User: What are the two sequences?

Advisor: The target is a bacterial ASCH domain-containing protein: MDHGPDAMIALSIRQPYIELILRGIKKIEYRTRPTRRRERVYLYASTILADDPQSWAHLGLDPDELTRGRLVGTVEIVDCTGAPGDYQWRLARPERLAQPIRPLKRPQPMFFYPF

The starting binder is a nanobody: QVKLQESGGGLVQPGESLTLSCAVSVRVFSDYTLGWYRQAPGKQREMVASIAFDGSPYYLDSVKGRFTVSRDNTKNTVKLQMNSLKPEDTAIYYCNANRFSSDSTRSYWGQGTQVTVSS

Backbone model:
Amino acid sequence: MDHGPDAMIALSIRQPYIELILRGIKKIEYRTRPTRRRERVYLYASTILADDPQSWAHLGLDPDELTRGRLVGTVEIVDCTGAPGDYQWRLARPERLAQPIRPLKRPQPMFFYPF
Amino acid sequence: QVKLQESGGGLVQPGESLTLSCAVSVRVFSDYTLGWYRQAPGKQREMVASIAFDGSPYYLDSVKGRFTVSRDNTKNTVKLQMNSLKPEDTAIYYCNANRFSSDSTRSYWGQGTQVTVSS
Repeated sequence: MDHGPDAMIALSIRQPYIELILRGIKKIEYRTRPTRRRERVYLYASTILADDPQSWAHLGLDPDELTRGRLVGTVEIVDCTGAPGDYQWRLARPERLAQPIRPLKRPQPMFFYPF
Repeated sequence: QVKLQESGGGLVQPGESLTLSCAVSVRVFSDYTLGWYRQAPGKQREMVASIAFDGSPYYLDSVKGRFTVSRDNTKNTVKLQMNSLKPEDTAIYYCNANRFSSDSTRSYWGQGTQVTVSS
């Protein structure tokens, strides 16, 4: 059995948005699809970078300075509001992992079980 | 219908000031990061100033200390105060509003307003 009932799922997000979440700056993840999840999830940093010059400029970081392809933190999904094509996934209590963790299973574009 | 409307551009002498303003008709303005970009003929568009949804500003190095970006979440406006203008500041200035995400980015641009600083 690959997943128990208590297994923590990962949410795949592009940098620098995970770093903004971990700093407490970004509190809403905008998605085209809703979620019914109300739980703590791993934050998996996608290997694909966001094309977002404003967010990169505000961080003052080179893209090479942020971890990609690893689990880097956790966050709680506490609410989901919106309408078809425009959903707001509200996030709370971000926590940075002490060390980035390599997932044991193949990452997926949105949710996946990393272990 | 989303609209961004710039105003305040014009022709000025070196050392003078201009204030650019942009009215932004998005549903939840406070969720957006606002920016001012400029493009001179034959050059790439560059970000001049940006103000995040939490009010934190960013400036291009060449305008720091001369330009100030601000936002008013009750009037849904973003402003750029441009002091000590130089001929090198001559460009079309564009207002920009972005709500970035991994798969649901909303990005809007104004039509631009010309700023010309005579040499």

Numbering runs sequentially along each chain, without an antibody scheme. Every structure and binding outcome here is a computer prediction, not a measurement.

User: Where does the nanobody sit?

Advisor: Its CDR3 loop lies against a target strand carrying Tyr30 and Arg31, with the target's Arg14, Tyr17 and Asp86 nearby. CDR2 meets the target's Ile25 and Lys26, plus a helix bearing Gln54 and His58. CDR1 touches that strand and helix too. Each mutant is compared with the parent sequence, meaning the best design so far.

User: What does R99Y do?

Advisor: Arg99, in CDR3, rests against the target's Tyr30 and forms a salt bridge with its Asp86. The mutant is predicted to bind far more weakly, and the swap is dropped. No reliable binding pose emerges, but tyrosine has no positive charge to offer Asp86, a likely cause.

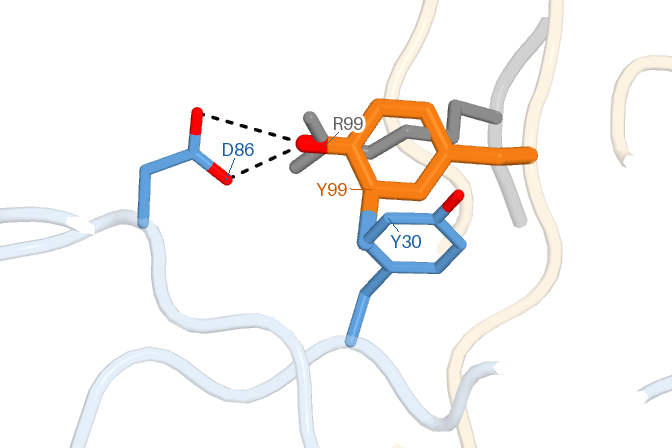
R99Y near the target's Tyr30 and Asp86, with the old side chain gray, the new one orange and target residues blue. The close-ups each come from a single predicted structure, whose polar contacts are dashed; the text goes by what most predictions agree on, which may be fewer bonds.

User: And D54M?

Advisor: Asp54, in CDR2, only grazes the target's Ile25. Predicted affinity falls, so the parent sequence stands. Methionine might seem a natural partner for isoleucine, but the mutant's placement is uncertain, leaving no contacts to explain the result.

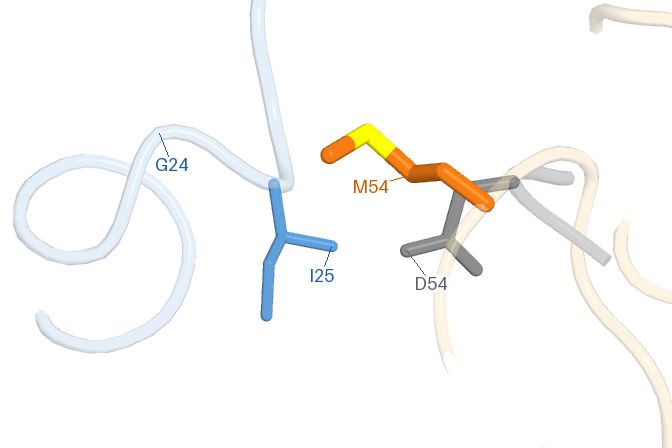
D54M laid onto the parent sequence's pose, beside the target's Gly24 and Ile25.

User: What about S102D?

Advisor: Ser102, in CDR3, hydrogen-bonds to the backbone of the target's Arg14. The swap is expected to enhance affinity and joins the parent sequence. Aspartate keeps that bond, adds salt bridges to the target's Arg14 and Arg31, packs against Ile13 and Arg14, and uses its own backbone to bond with Arg14 and Glu29. A negative charge between two arginines probably outweighs small losses elsewhere, such as the binder's Phe53 leaving the target's Lys26.

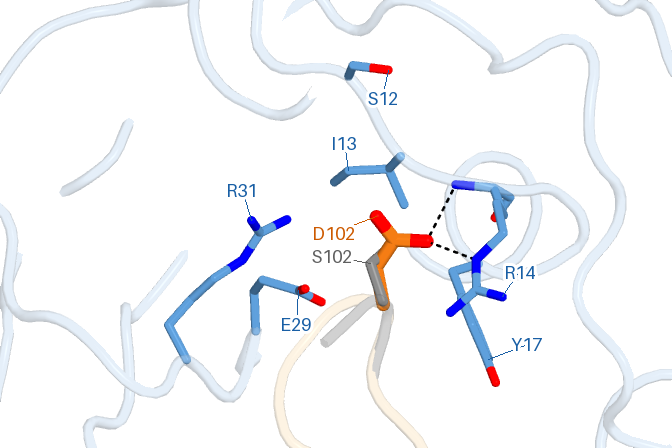
S102D among the target's Ile13, Arg14, Glu29 and Arg31.

User: How does S50T fare?

Advisor: In the parent sequence, Ser50 of CDR2 hydrogen-bonds to the target's Gln54 and His58 and sits against the histidine ring. The calculation strongly disfavors the swap, so serine stays. There is no dependable pose to inspect. Threonine keeps the hydroxyl, but its extra methyl may crowd a close fit against the helix.

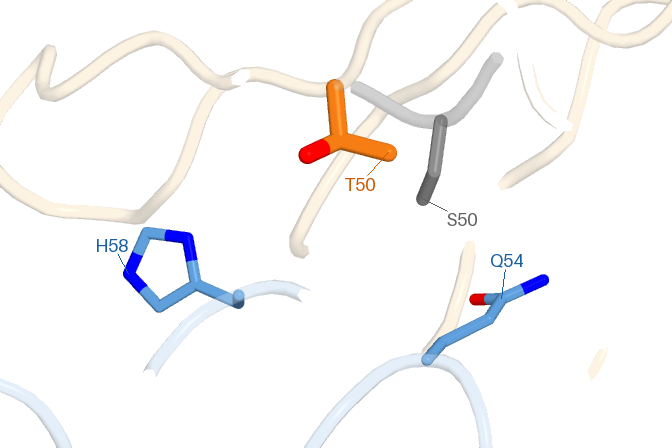
S50T beside the target's Gln54 and His58.

User: What happens with S56G?

Advisor: Ser56, also in CDR2, just brushes the target's His58. Predicted affinity falls sharply, and the mutant is set aside. It has no trustworthy pose, and so faint a contact hardly accounts for the drop. Glycine may make the loop too flexible.

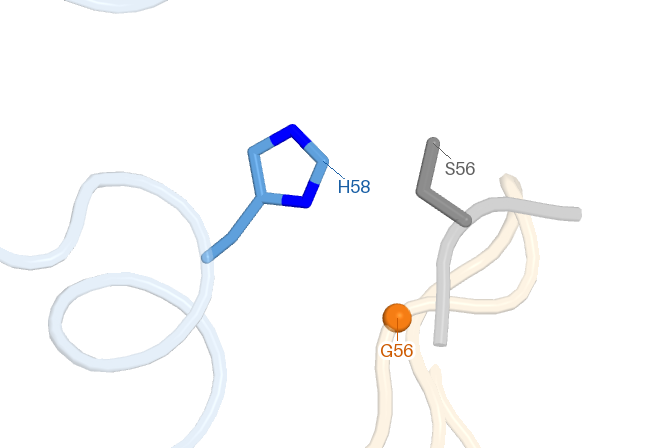
S56G near the target's His58.

User: And D102A?

Advisor: Asp102 holds the salt bridges to the target's Arg14 and Arg31, along with hydrogen bonds to Arg14 and Glu29. The mutant is predicted to bind more weakly, so aspartate remains. Alanine merely leans on Arg31, and the binder's neighboring Ser101 and Ser104 lose contacts too. This supports the idea that the negative charge anchors this stretch of CDR3.

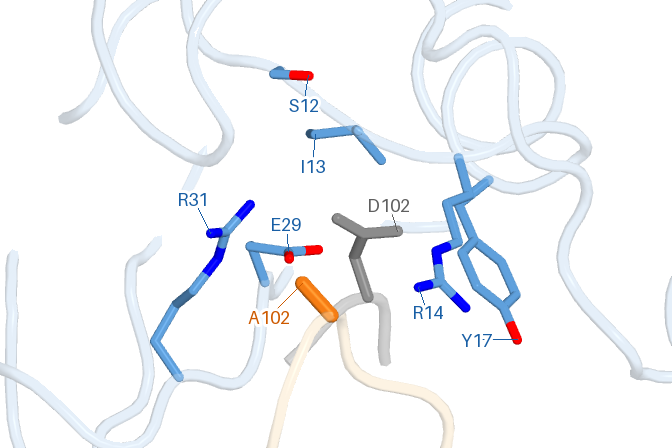
D102A with the target's Arg14, Glu29 and Arg31.

User: What does S104N do?

Advisor: Ser104, in CDR3, lies against the target's Tyr30 and Arg31. The calculation favors the swap, and it is carried forward. Asparagine keeps both contacts, reaches the target's Thr32, and hydrogen-bonds to Asp86 and the backbone of Gly85. Its own backbone also pairs with that of Tyr30. The longer polar side chain seems to link the target's strand and the adjacent loop, which serine does not.

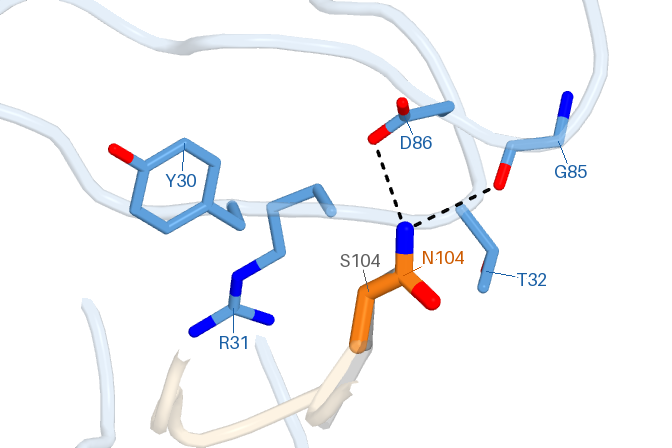
S104N among the target's Tyr30, Arg31, Thr32, Gly85 and Asp86.

User: What about S101G?

Advisor: Ser101, in CDR3, packs against the target's Tyr30 and hydrogen-bonds to its backbone. The swap is expected to reduce affinity and is not kept. Glycine only skims the target's Tyr17, Lys26, Glu29 and Tyr30. Other CDR3 residues gain contacts, but the binder's Met47 and Tyr58 lose some with the helix. The serine hydroxyl probably helps hold the loop in register.

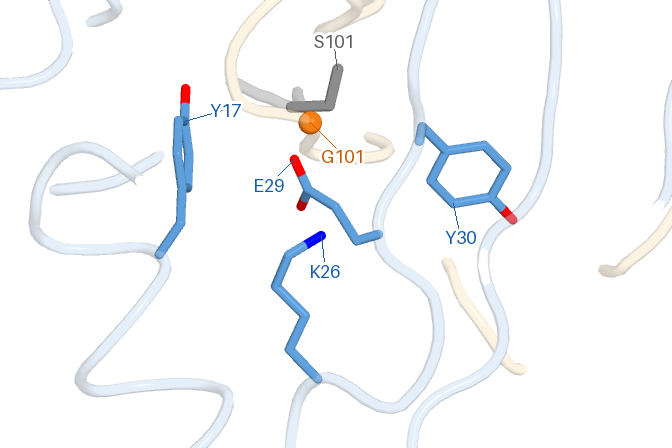
S101G near the target's Tyr17, Lys26, Glu29 and Tyr30.

User: How do T33D and S56A fare together?

Advisor: Thr33, in CDR1, rests on the target's Gln54, while Ser56 lightly touches its His58. The pair is predicted to bind much more weakly, and the parent sequence is unchanged. Asp33 finds no lasting partner, and Ala56 still only brushes His58. The binder's Asn104 and Asp102 also lose backbone bonds to the target's strand. This mutant alone cannot assign the blame.

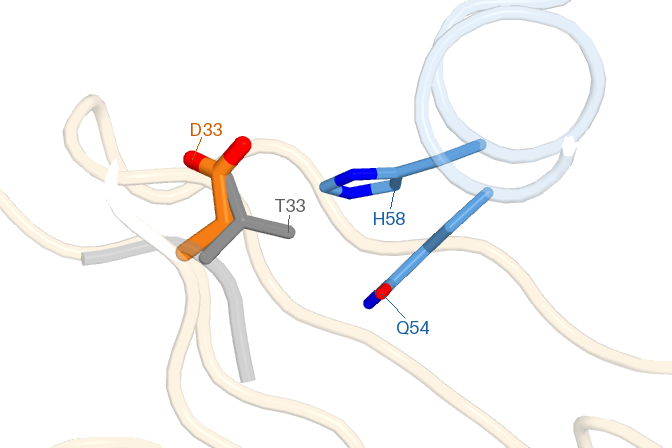
T33D in the double mutant, with the target's Gln54 and His58.

User: And T33D by itself?

Advisor: The same Thr33 contact with the target's Gln54 is at stake. Predicted affinity falls, though less than for the pair, and threonine stays. Aspartate scarcely reaches Gln54, and although the binder's Leu34 gains a backbone bond there, its Asp31 and Ser50 lose packing. Threonine's compact, uncharged shape probably fits better. The comparison suggests S56A adds to the cost when Asp33 is present.

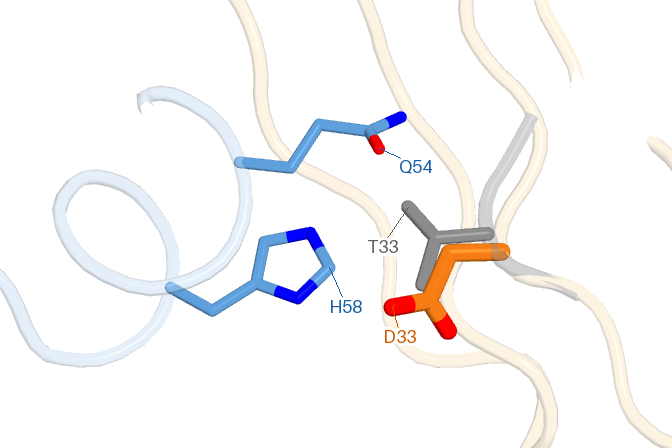
T33D alone, with the target's Gln54 and His58.

User: What happens with R99N?

Advisor: Arg99 still lies on the target's Tyr30 and pairs with its Asp86. The swap is strongly disfavored by the calculation and is discarded. Asparagine keeps the Tyr30 contact but has no salt bridge, and the nanobody shifts, its Thr33 leaving the target's Gln54 for the backbone of Ile25. The charge pair may help fix the whole binder's orientation.

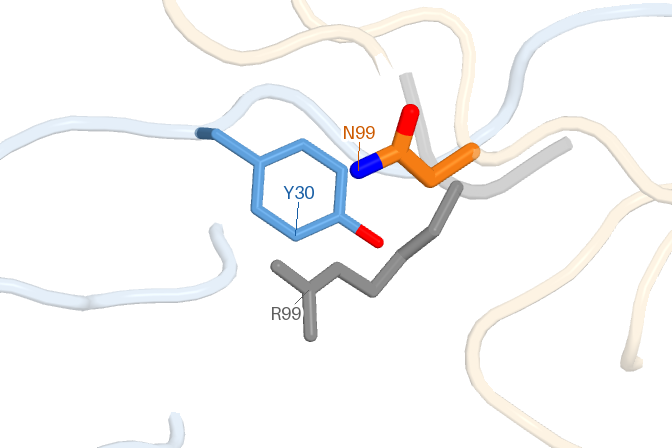
R99N beside the target's Tyr30, with the old binder laid onto the new pose.

User: What about I51L?

Advisor: Ile51, in CDR2, makes only glancing contact with the target's His58. The swap is expected to reduce affinity greatly, so isoleucine is retained. Leucine touches His58 just as faintly, but the surroundings change: the binder's Phe53 gains the target's Leu20 and Leu59, while its Thr33 and Met47 lose Gln54. The effect is probably indirect, through how this side chain supports CDR2.

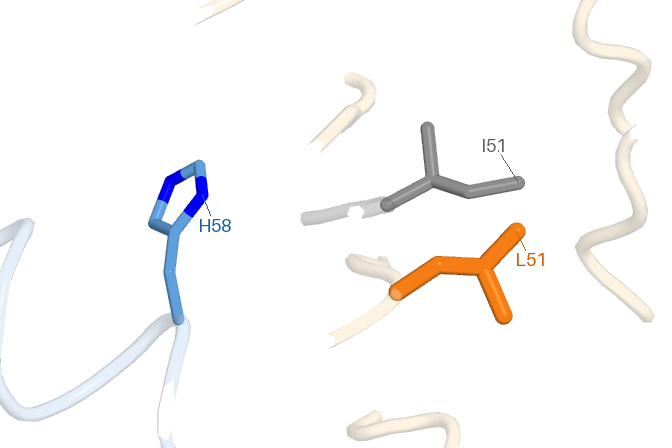
I51L near the target's His58.

User: And D31V with L34T?

Advisor: Both are in CDR1. Asp31 packs on and hydrogen-bonds to the target's Tyr30, whereas Leu34 hardly meets its Gln54. Predicted affinity falls steeply, and neither swap is kept. Valine cannot make that side-chain bond and only grazes the target's Ile28 and Tyr30, while Thr34 stays marginal. The lost bond may matter, but so may replacing a leucine that probably supports the nanobody's core.

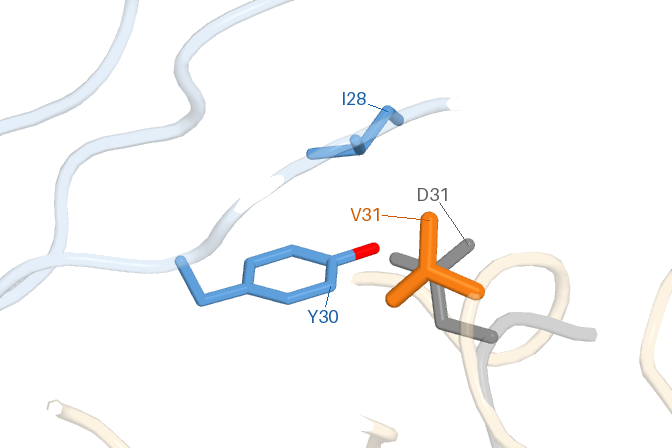
D31V in the double mutant, beside the target's Ile28 and Tyr30.

User: What do P57T and S101G do together?

Advisor: Pro57, in CDR2, sits at the fringe of the target's His58, and Ser101 bonds to the backbone of its Tyr30. This mutant is predicted to bind far more weakly and is dropped. Thr57 has no stable contact, Gly101 again only skims the surface, and the binder's Ala52 comes off His58. The drop exceeds that of S101G alone, so proline's rigidity may help shape CDR2.

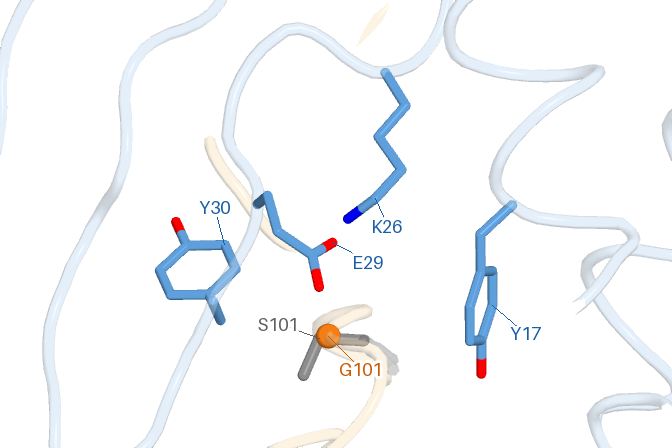
S101G in the double mutant, near the target's Tyr17, Lys26, Glu29 and Tyr30.

User: How about D54Y with S56A?

Advisor: In CDR2, Asp54 grazes the target's Ile25 and Ser56 grazes its His58. The mutant is predicted to bind more tightly, and both swaps enter the parent sequence. Tyr54 packs against Ile25, and the backbone of Ala56 hydrogen-bonds to His58, though the binder's Met47 loses the target's Pro53. A flat ring plausibly covers Ile25 well, but the D54M result suggests hydrophobicity alone is insufficient. Neither swap appears singly, so the credit belongs to the pair.

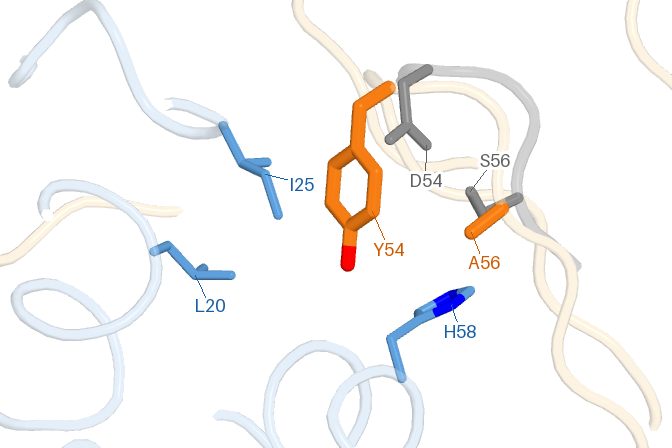
D54Y and S56A with the target's Leu20, Ile25 and His58.

User: What does R99F do?

Advisor: In this parent sequence, too, Arg99 contacts the target's Tyr30 and Asp86. The swap is expected to reduce affinity sharply, so arginine stays. Phenylalanine packs on Tyr30 but offers Asp86 nothing, and the binder's Asp102 loses its backbone bond to Glu29. Tyrosine, asparagine and phenylalanine all lack the positive charge, making that the likeliest shared explanation.

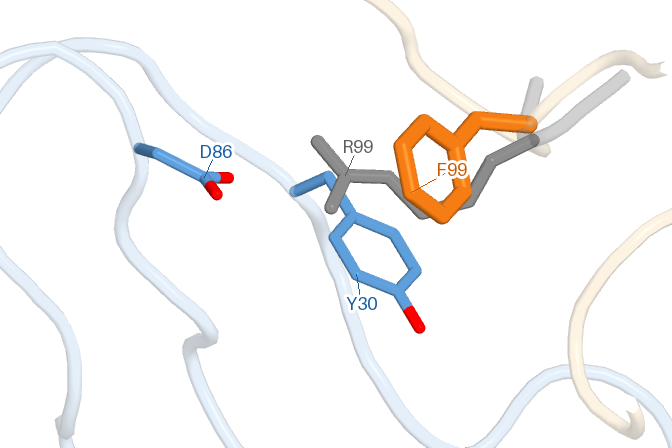
R99F with the target's Tyr30 and Asp86.

User: And F100Y?

Advisor: Phe100, in CDR3, nestles against the target's Tyr17, Asp52 and Gln54. Predicted affinity is essentially unchanged, and the parent sequence keeps phenylalanine. Tyrosine touches the same residues, while the binder's Met47 and Asn96 regain contacts with the helix. The ring appears to do the work, with the hydroxyl simply tolerated.

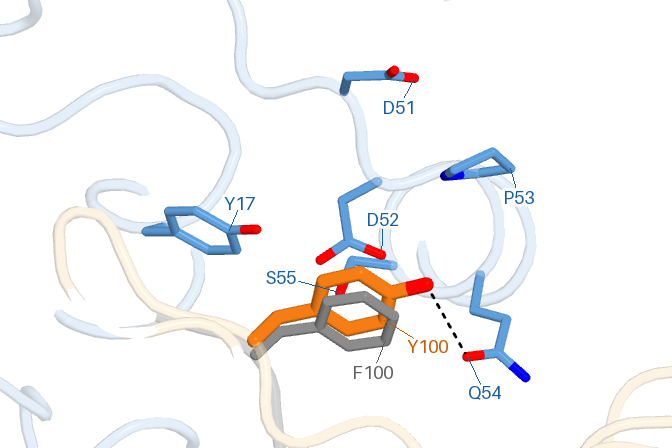
F100Y among the target's Tyr17, Asp52 and Gln54.

User: What about D102E?

Advisor: Asp102 bridges the target's Arg14 and Arg31, though it also lies close to the like-charged Glu29. The calculation rates the mutant about equal, so aspartate stays. Glutamate keeps the Arg14 salt bridge and the hydrogen bonds. It trades the Arg31 bridge for packing and no longer sits so near Glu29's charge. These changes may cancel, suggesting that charge matters more here than length.

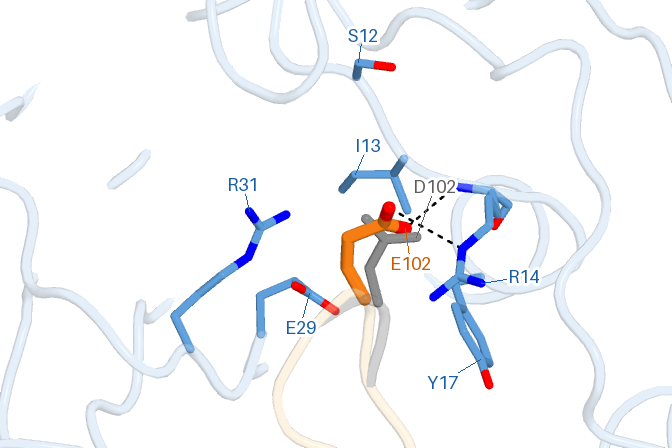
D102E among the target's Ile13, Arg14, Glu29 and Arg31.

User: Which design comes out best overall?

Advisor: The one carrying D54Y, S56A, S102D and S104N. It has a confidently modelled interface and is predicted to bind far more tightly than the starting nanobody: QVKLQESGGGLVQPGESLTLSCAVSVRVFSDYTLGWYRQAPGKQREMVASIAFYGAPYYLDSVKGRFTVSRDNTKNTVKLQMNSLKPEDTAIYYCNANRFSDDNTRSYWGQGTQVTVSS

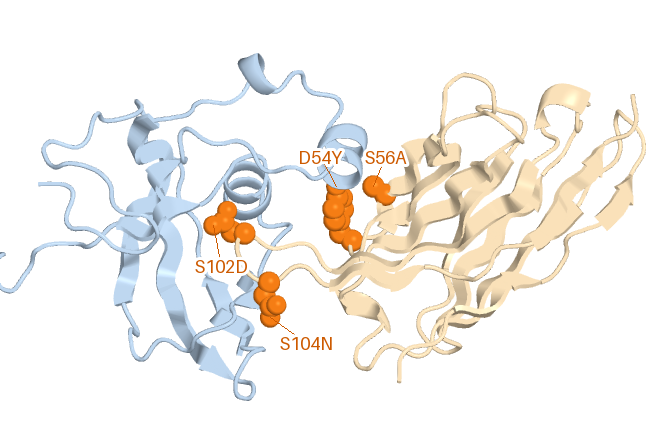
The final complex, with the target pale blue, the binder pale orange and side chains that differ from the start as orange spheres.

User: So what does this target want from a binder?

Advisor: The predictions favor a CDR3 that matches the target's charges: arginine at binder position 99 facing Asp86, and aspartate or glutamate at 102 facing Arg14. They also favor either phenylalanine or tyrosine at 100, serine at 101 bonding to the target's Tyr30 backbone, and asparagine at 104 reaching its Gly85 and Asp86.

Against the target's Gln54 and His58, they favor small, uncharged, hydroxyl-bearing side chains, namely the binder's Thr33 and Ser50. Tyr54 with Ala56 is favored as a pair, meeting the target's Ile25 and His58. The binder's Asp31 and Leu34 are best left alone, though their separate roles are unresolved.

The predictions argue against removing the charge at binder position 99 or 102, putting aspartate at 33, or placing glycine at 56 or 101. They also counsel caution with mild-looking CDR2 swaps such as S50T and I51L, and with replacing Pro57. Even a residue that scarcely meets the target may hold its neighbors where they need to be.